# Designing a minibinder against 3-hydroxyacyl-ACP dehydratase

The target is a 3-hydroxyacyl-ACP dehydratase from Bacteroidota, an enzyme of fatty acid synthesis. Its site combines an exposed strand edge with a neighboring helix and loops.

Target sequence: MKPEEYSILDLIPQRPPFVMIDRLTSCSEKSASGCLFIRESNVLCHSGCLQESGLMECIAQTAAAYTGYHQLSARKEVARGYIGAVKNLVIHSLPPVNTEICSEITVDNELLGYTIITGKIFLNTSMIAECEMRILLEAQKSA

Starting binder, 64 residues: REIFLEIDADTFTFEIYKEDGKIYAYIRNKKNGKEITEEVEEEPTEDILLFFGRILQKLKEKVK

This is the structural model for those sequences.
Amino acid sequence: MKPEEYSILDLIPQRPPFVMIDRLTSCSEKSASGCLFIRESNVLCHSGCLQESGLMECIAQTAAAYTGYHQLSARKEVARGYIGAVKNLVIHSLPPVNTEICSEITVDNELLGYTIITGKIFLNTSMIAECEMRILLEAQKSA
Amino acid sequence: REIFLEIDADTFTFEIYKEDGKIYAYIRNKKNGKEITEEVEEEPTEDILLFFGRILQKLKEKVK
């Protein structure tokens, strides 16, 4: 099943209004990409733009969808993840409402208890943000 | 103290942490050196880290 054929709600544990990725557009062994259309009602928008936290969540939720996509064949529940650290964050611009951004993540390392990724956000073909992110995994409830 | 979130950006640093049963947020503006720490007085939901964005926005305005 292609990545973009899944409902995003089947790939990630977040639920409205805290969903910051609309779909997973590609997924490989160590990378993934997704997209988000920025609605005016998005809870992380302010002054007509998605804020820094929305960009970081979009990256983190792309990583969550990556994990969910690979775990569906294993019939496991998707573990909840939290942004524990964001390093080398550079934001060149904040994207306006009513535009679409695309995220790209590369999984740099998977450690016990957390994952280290490189994330990038694009508006059209321009990279507007990048960072290294450490995502902490919460212990699962019974499956 | 227990650190929930750290952000190191080119223009600021930001932390959310717990100390003595209370939750605090810290920001430092790297361009002007201004910094502030505030207790987070909103009742946290199950996922306080999902709401860090509003805290970050408030504190960024205070250290401009």
């Amino acid at each position: 099943m292609k990545p973009e054929e899944y409902s995003i709600l089947d790939l990630i544990p977040q639920r409205p209004p805290f969903v910051m990725i609309d779909r997973l557009t590609s997924c490989s062994e160590k990378s993934a990409s997704g997209c988000l259309f920025i609605r005016e009602s998005n809870v992380l928008c302010h002054s007509g733009c998605l804020q820094e936290s929305g960009l970081m969540e979009c990256i983190a939720q792309t990583a969550a969808a990556y994990t969910g996509y690979h775990q569906l064949s294993a019939r496991k529940e998707v573990a909840r993840g939290y942004i524990g650290a964001v390093k080398n964050l550079v934001i060149h611009s904040l994207p306006p409402v009513n535009t679409e951004i695309c995220s790209e993540i590369t999984v740099d390392n998977e450690l016990l208890g957390y994952t280290i990724i490189t994330g990038k956000i694009f508006l059209n073909t321009s990279m507007i943000a990048e960072c290294e992110m450490r995502i902490l995994l919460e212990a699962q409830k019974s499956a | 103290r227990e650190i929930f979130l750290e952000i190191d950006a080119d223009t600021f640093t930001f932390e959310i942490y717990k100390e003595d049963g209370k939750i605090y947020a810290y920001i430092r503006n790297k361009k002007n050196g201004k910094e502030i720490t505030e207790e987070v007085e909103e009742e946290p939901t199950e996922d306080i880290l999902l709401f860090f964005g509003r805290i970050l926005q408030k504190l960024k305005e205070k250290v401009k």

Binder residues E6, D8 and D10 form backbone hydrogen bonds along the target strand from G84 to L89. Binder I7 and F52 cover target M56, while binder L50 and F51 meet target F18.

All structures here are modeled, so every binding effect is a prediction rather than a measurement. Each round makes replacements in the template, the best binder so far.

## The strand pairing and the helix face

Round 1 tries F4->L, D10->T and K60->L, giving a binder predicted to be about equivalent to the template. T10 keeps the backbone bond to target L89 but leaves V90. L60 still touches target E52 without the salt bridge, and a new hydrogen bond from binder Q57 to that glutamate may compensate. The template stays.

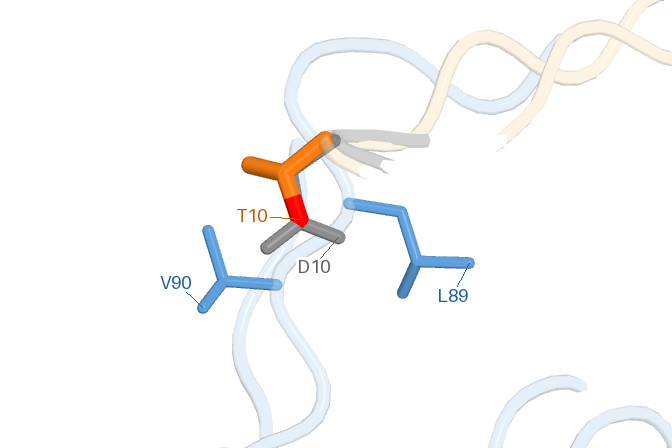
D10->T beside target L89 and V90, with the old side chain gray, the new one orange and target residues blue. The close-ups each come from a single predicted structure, whose polar contacts are dashed; the text follows the consensus of the predictions, so the two can differ.

In round 2, with G53->T, predicted binding drops. This helix glycine only grazes target S53, whereas threonine rests against it. Added contact need not help: a branched side chain may crowd this spot or suit the helix poorly.

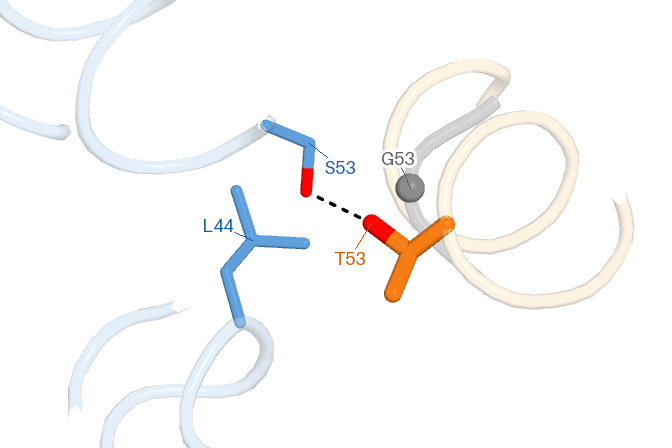
G53->T beside target L44 and S53.

Round 3's variant, F4->H, A9->I and L50->Q, is expected to bind far less strongly. The binder sits differently, with H4 skimming the target strand and residue 9 moving from target L89 to I91. Polar Q50 loses leucine's contact with target F18, a plausible cost, though not an isolated one.

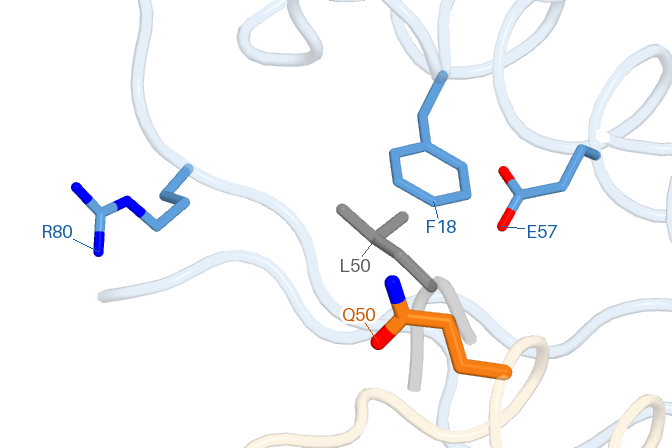
L50->Q with target F18, E57 and R80.

Round 4 brings L50->M, Q57->H and K60->S, which modeling places far below the template. M50 keeps target F18 and adds V43, but H57 loses target Q51, and the short, neutral S60 gives up the salt bridge to target E52. Those losses may outweigh the gain.

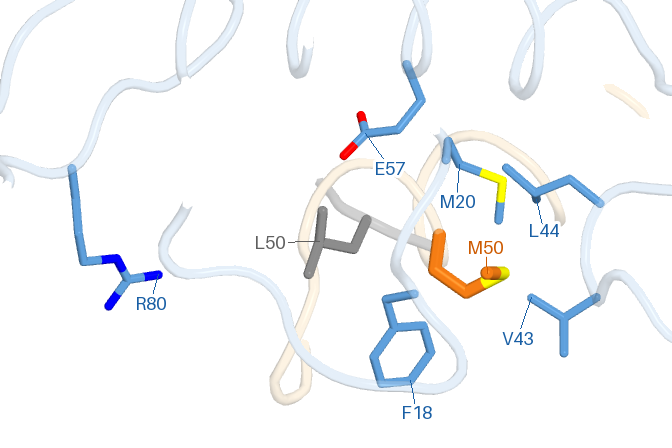
L50->M with target residues including F18, V43 and L44.

In round 5, A9->T, D10->P and G53->F make the predicted interaction much weaker. Proline has no amide hydrogen to donate, and the backbone bond to target L89 disappears. The binder shifts, putting T9 against target I91, P10 against target H92 and bulky F53 against target Q51 and S53. Broken pairing or crowding could be responsible.

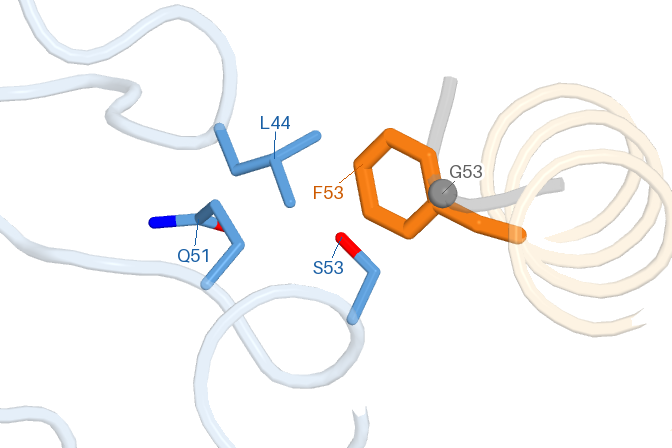
G53->F with target L44, Q51 and S53.

## Around the helix and the strand's start

In round 6, R28->Y, E46->D and R54->F yield a better predicted binder, which becomes the template. None of the old residues holds a steady target contact, nor does Y28. Now D46 forms a salt bridge with target R80, and F54 lies on target V43 and L44, a nonpolar patch suited to an aromatic ring. Binder E6 also pairs with target K87. Any of these may contribute.

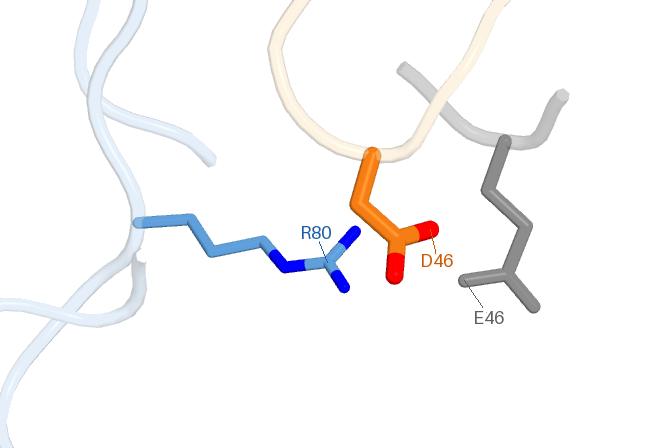
E46->D near target R80, with the old binder laid onto the new pose.

With round 7's L5->H, D46->E and G53->N, computed binding falls sharply. H5 adds a hydrogen bond to the backbone of target I83, and N53 adds one to target S53. However, E46 loses target R80, and binder F54 leaves its patch. N53 now touches target L44, so it may displace its nonpolar neighbors.

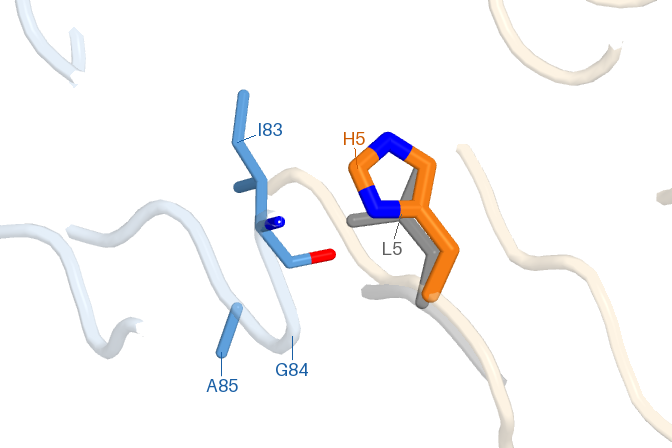
L5->H beside target I83, G84 and A85.

Round 8's variant, E6->N, L50->E and F54->Y, is predicted to bind less strongly. N6 preserves the backbone pairing but loses the salt bridge to target K87. Both helix replacements let go of target L44, and E50 sets a charge against target F18, probably a poor match.

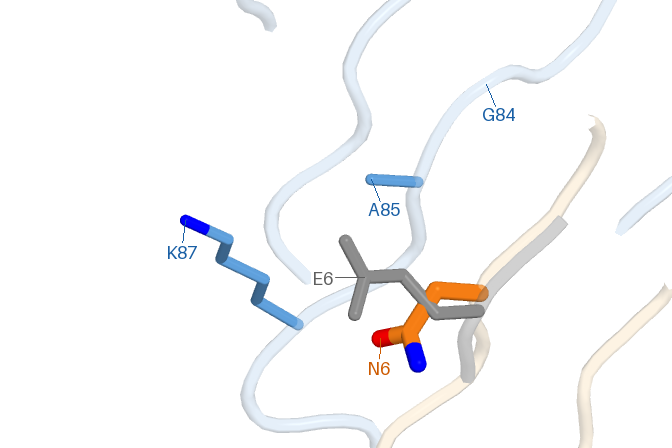
E6->N beside target G84, A85 and K87.

Round 9 tests L56->S alone, and modeling places it above the template, so it is carried forward. Leucine only brushes target M56, and serine has no lasting target contact. The benefit seems indirect, perhaps from the helix resettling: binder I48 gains target I83, binder L50 gains target E57, and binder F54 trades target L44 for F18.

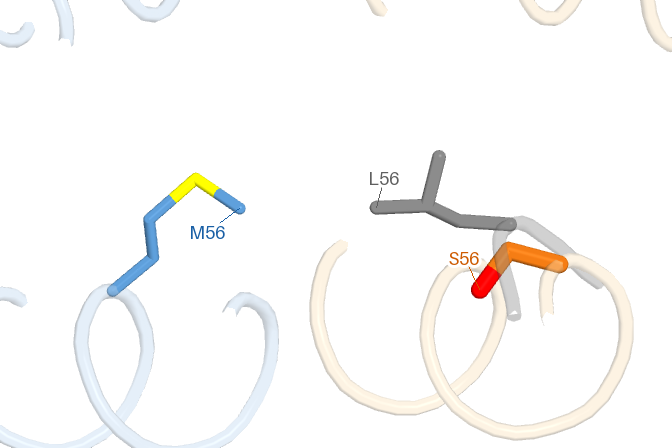
L56->S near target M56.

## Along the paired strand

In round 10, D8->I, D10->Q and L50->H make the modeled interaction much weaker. The backbone bonds survive and I8 reaches target K87, but Q10 leaves target V90. H50 loses target E57, while binder F54 loses target F18 and V43. Strand pairing alone appears insufficient.

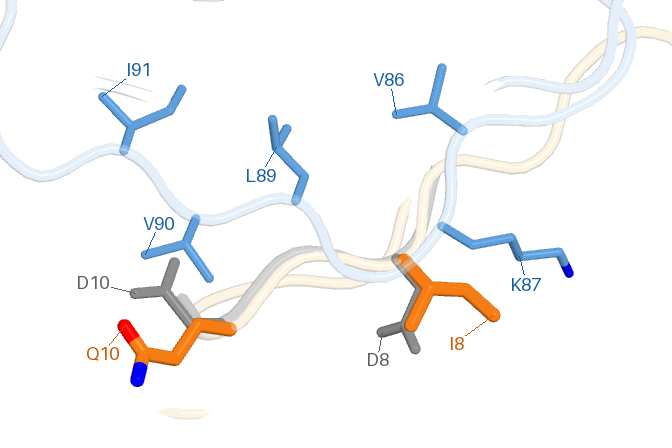
D8->I and D10->Q along target V86, K87, L89, V90 and I91.

Round 11's I7->S makes a far poorer predicted binder. Isoleucine nestles against target M56 and V86, whereas the serine variant cannot be placed reliably at all. A small polar group likely removes a hydrophobic anchor between the target's helix and strand.

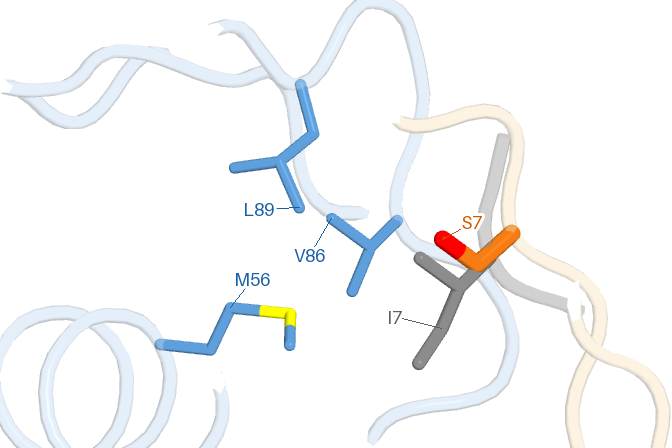
I7->S with target M56, V86 and L89, the variant laid onto the earlier design's pose.

In round 12, given F4->L, D10->T and S56->L, expected binding drops steeply. Residue 4 stays marginal, T10 leaves target V90, and L56 meets target S53 as binder I48 loses target I83. The first two replacements were tolerated in round 1's combination, so suspicion falls on restoring leucine, consistent with round 9.

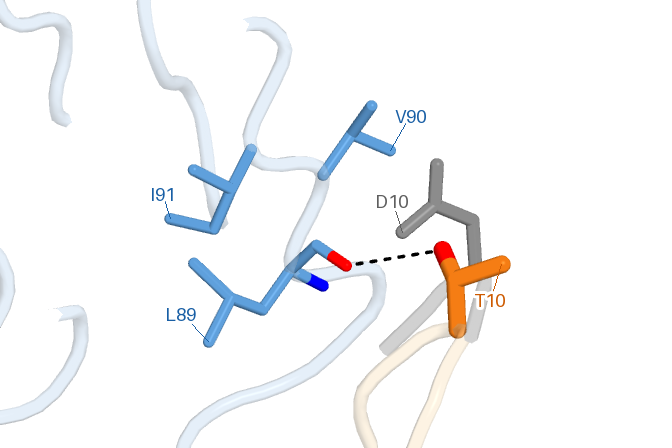
D10->T beside target L89, V90 and I91.

## Near target I83 and behind the interface

Round 13's variant, F4->L, D10->T and I48->L, is expected to bind less strongly. L4 and T10 keep their predecessors' contacts, but L48 no longer reaches target I83. Both isomers are nonpolar, which suggests that shape matters here, though this replacement is not tested alone.

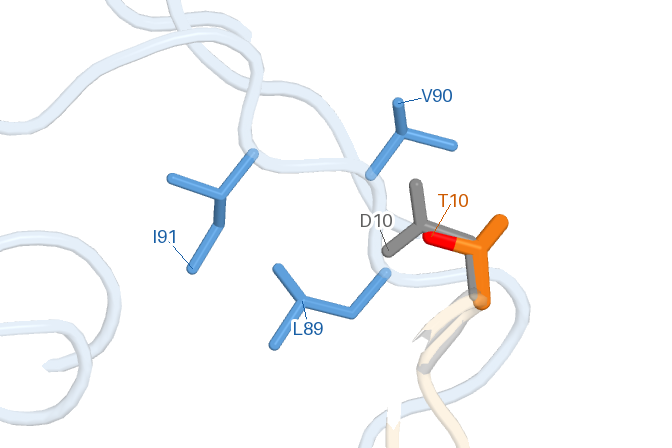
D10->T with target L89, V90 and I91.

Round 14 tests I16->A, which modeling ranks below the template. Neither residue, on the binder's second strand, steadily touches the target, yet binder F54 loses target V43. The smaller side chain may weaken the fold's support for the helix.

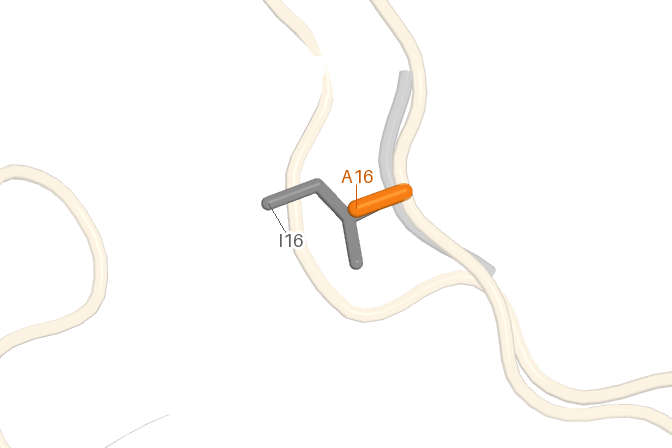
I16->A, with no target residue close enough to draw.

In round 15, F4->L, I48->L and K60->L weaken the predicted interaction. L4 remains peripheral, and L48 again misses target I83. L60 cannot make lysine's hydrogen bond to target Q51 or its salt bridge to target E52. Either end of the helix could account for the decline.

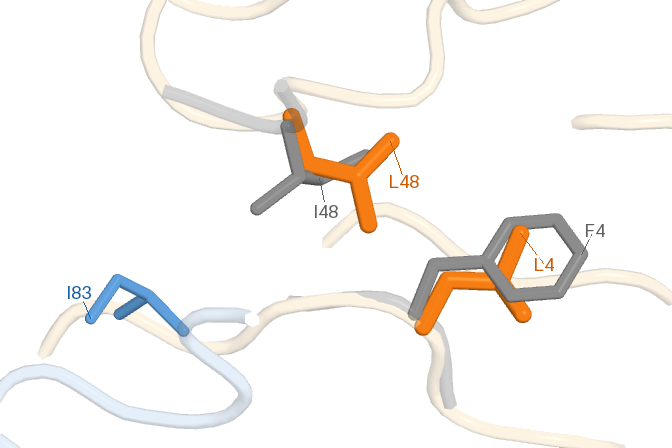
F4->L and I48->L near target I83.

## The loop after the strand and the helix patch

Round 16's D10->R gives a poorer predicted binder. Arginine keeps both the backbone bond to target L89 and the contact with target V90, so the contacts do not explain this result.

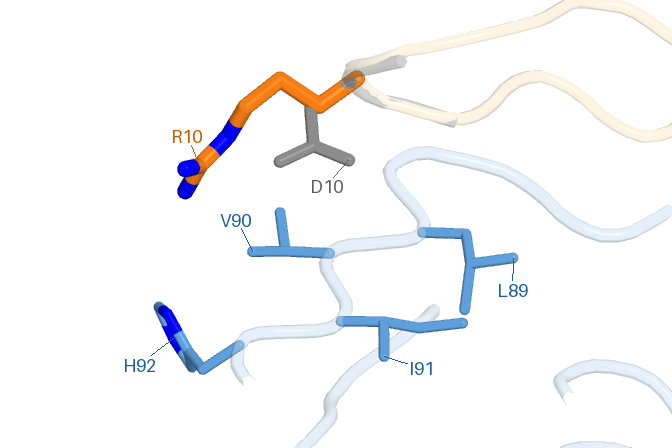
D10->R beside target L89, V90, I91 and H92.

With round 17's D8->T, D10->N and F54->D, computed binding falls greatly. The strand pairing holds, and T8 adds a hydrogen bond to the backbone of target N88. D54 abandons target F18 and V43, and swapping a ring for a charge at this nonpolar patch is the likeliest cause.

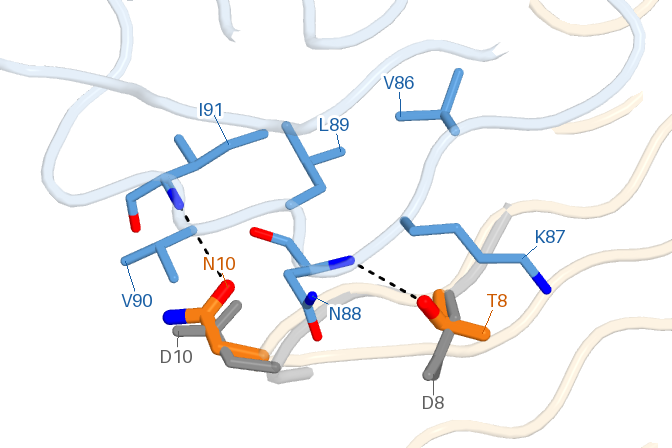
D8->T and D10->N along target V86 through I91.

## What the target wants

The best design comes from round 9. It carries R28->Y, E46->D, R54->F and L56->S, has a confidently modeled interface, and is predicted to bind far better than the start.

Final binder: REIFLEIDADTFTFEIYKEDGKIYAYIYNKKNGKEITEEVEEEPTDDILLFFGFISQKLKEKVK

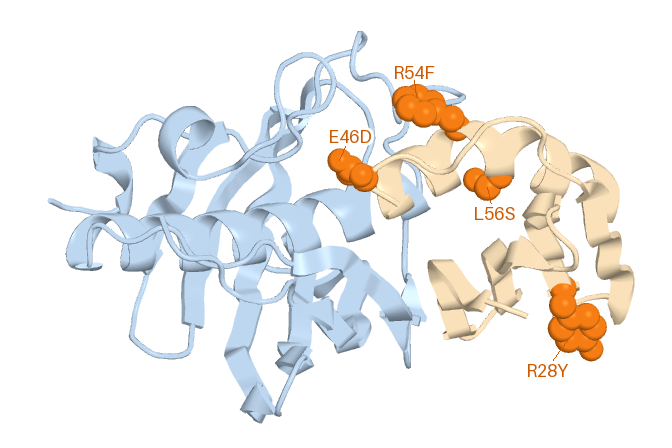
The final complex, with the target pale blue, the binder pale orange and side chains that differ from the start as orange spheres.

The predictions favor backbone pairing through binder positions 6, 8 and 10, anchored by hydrophobic I7 against target M56 and V86. They also favor a nonpolar helix face: binder I48 and L49 on target I83, binder F52 on target M56, and binder L50 and F54 over target F18, V43 and L44. At the edges, binder E6 and K60 complement target K87 and E52. The bridge from binder D46 to target R80 does not persist in the final model, so its role is less certain.

Single replacements favor keeping binder G53 and S56 small and I16 bulky, and argue against serine at 7 or arginine at 10. Combined replacements suggest, less directly, avoiding polar residues at 50 and 54, proline at 10 and leucine at 48.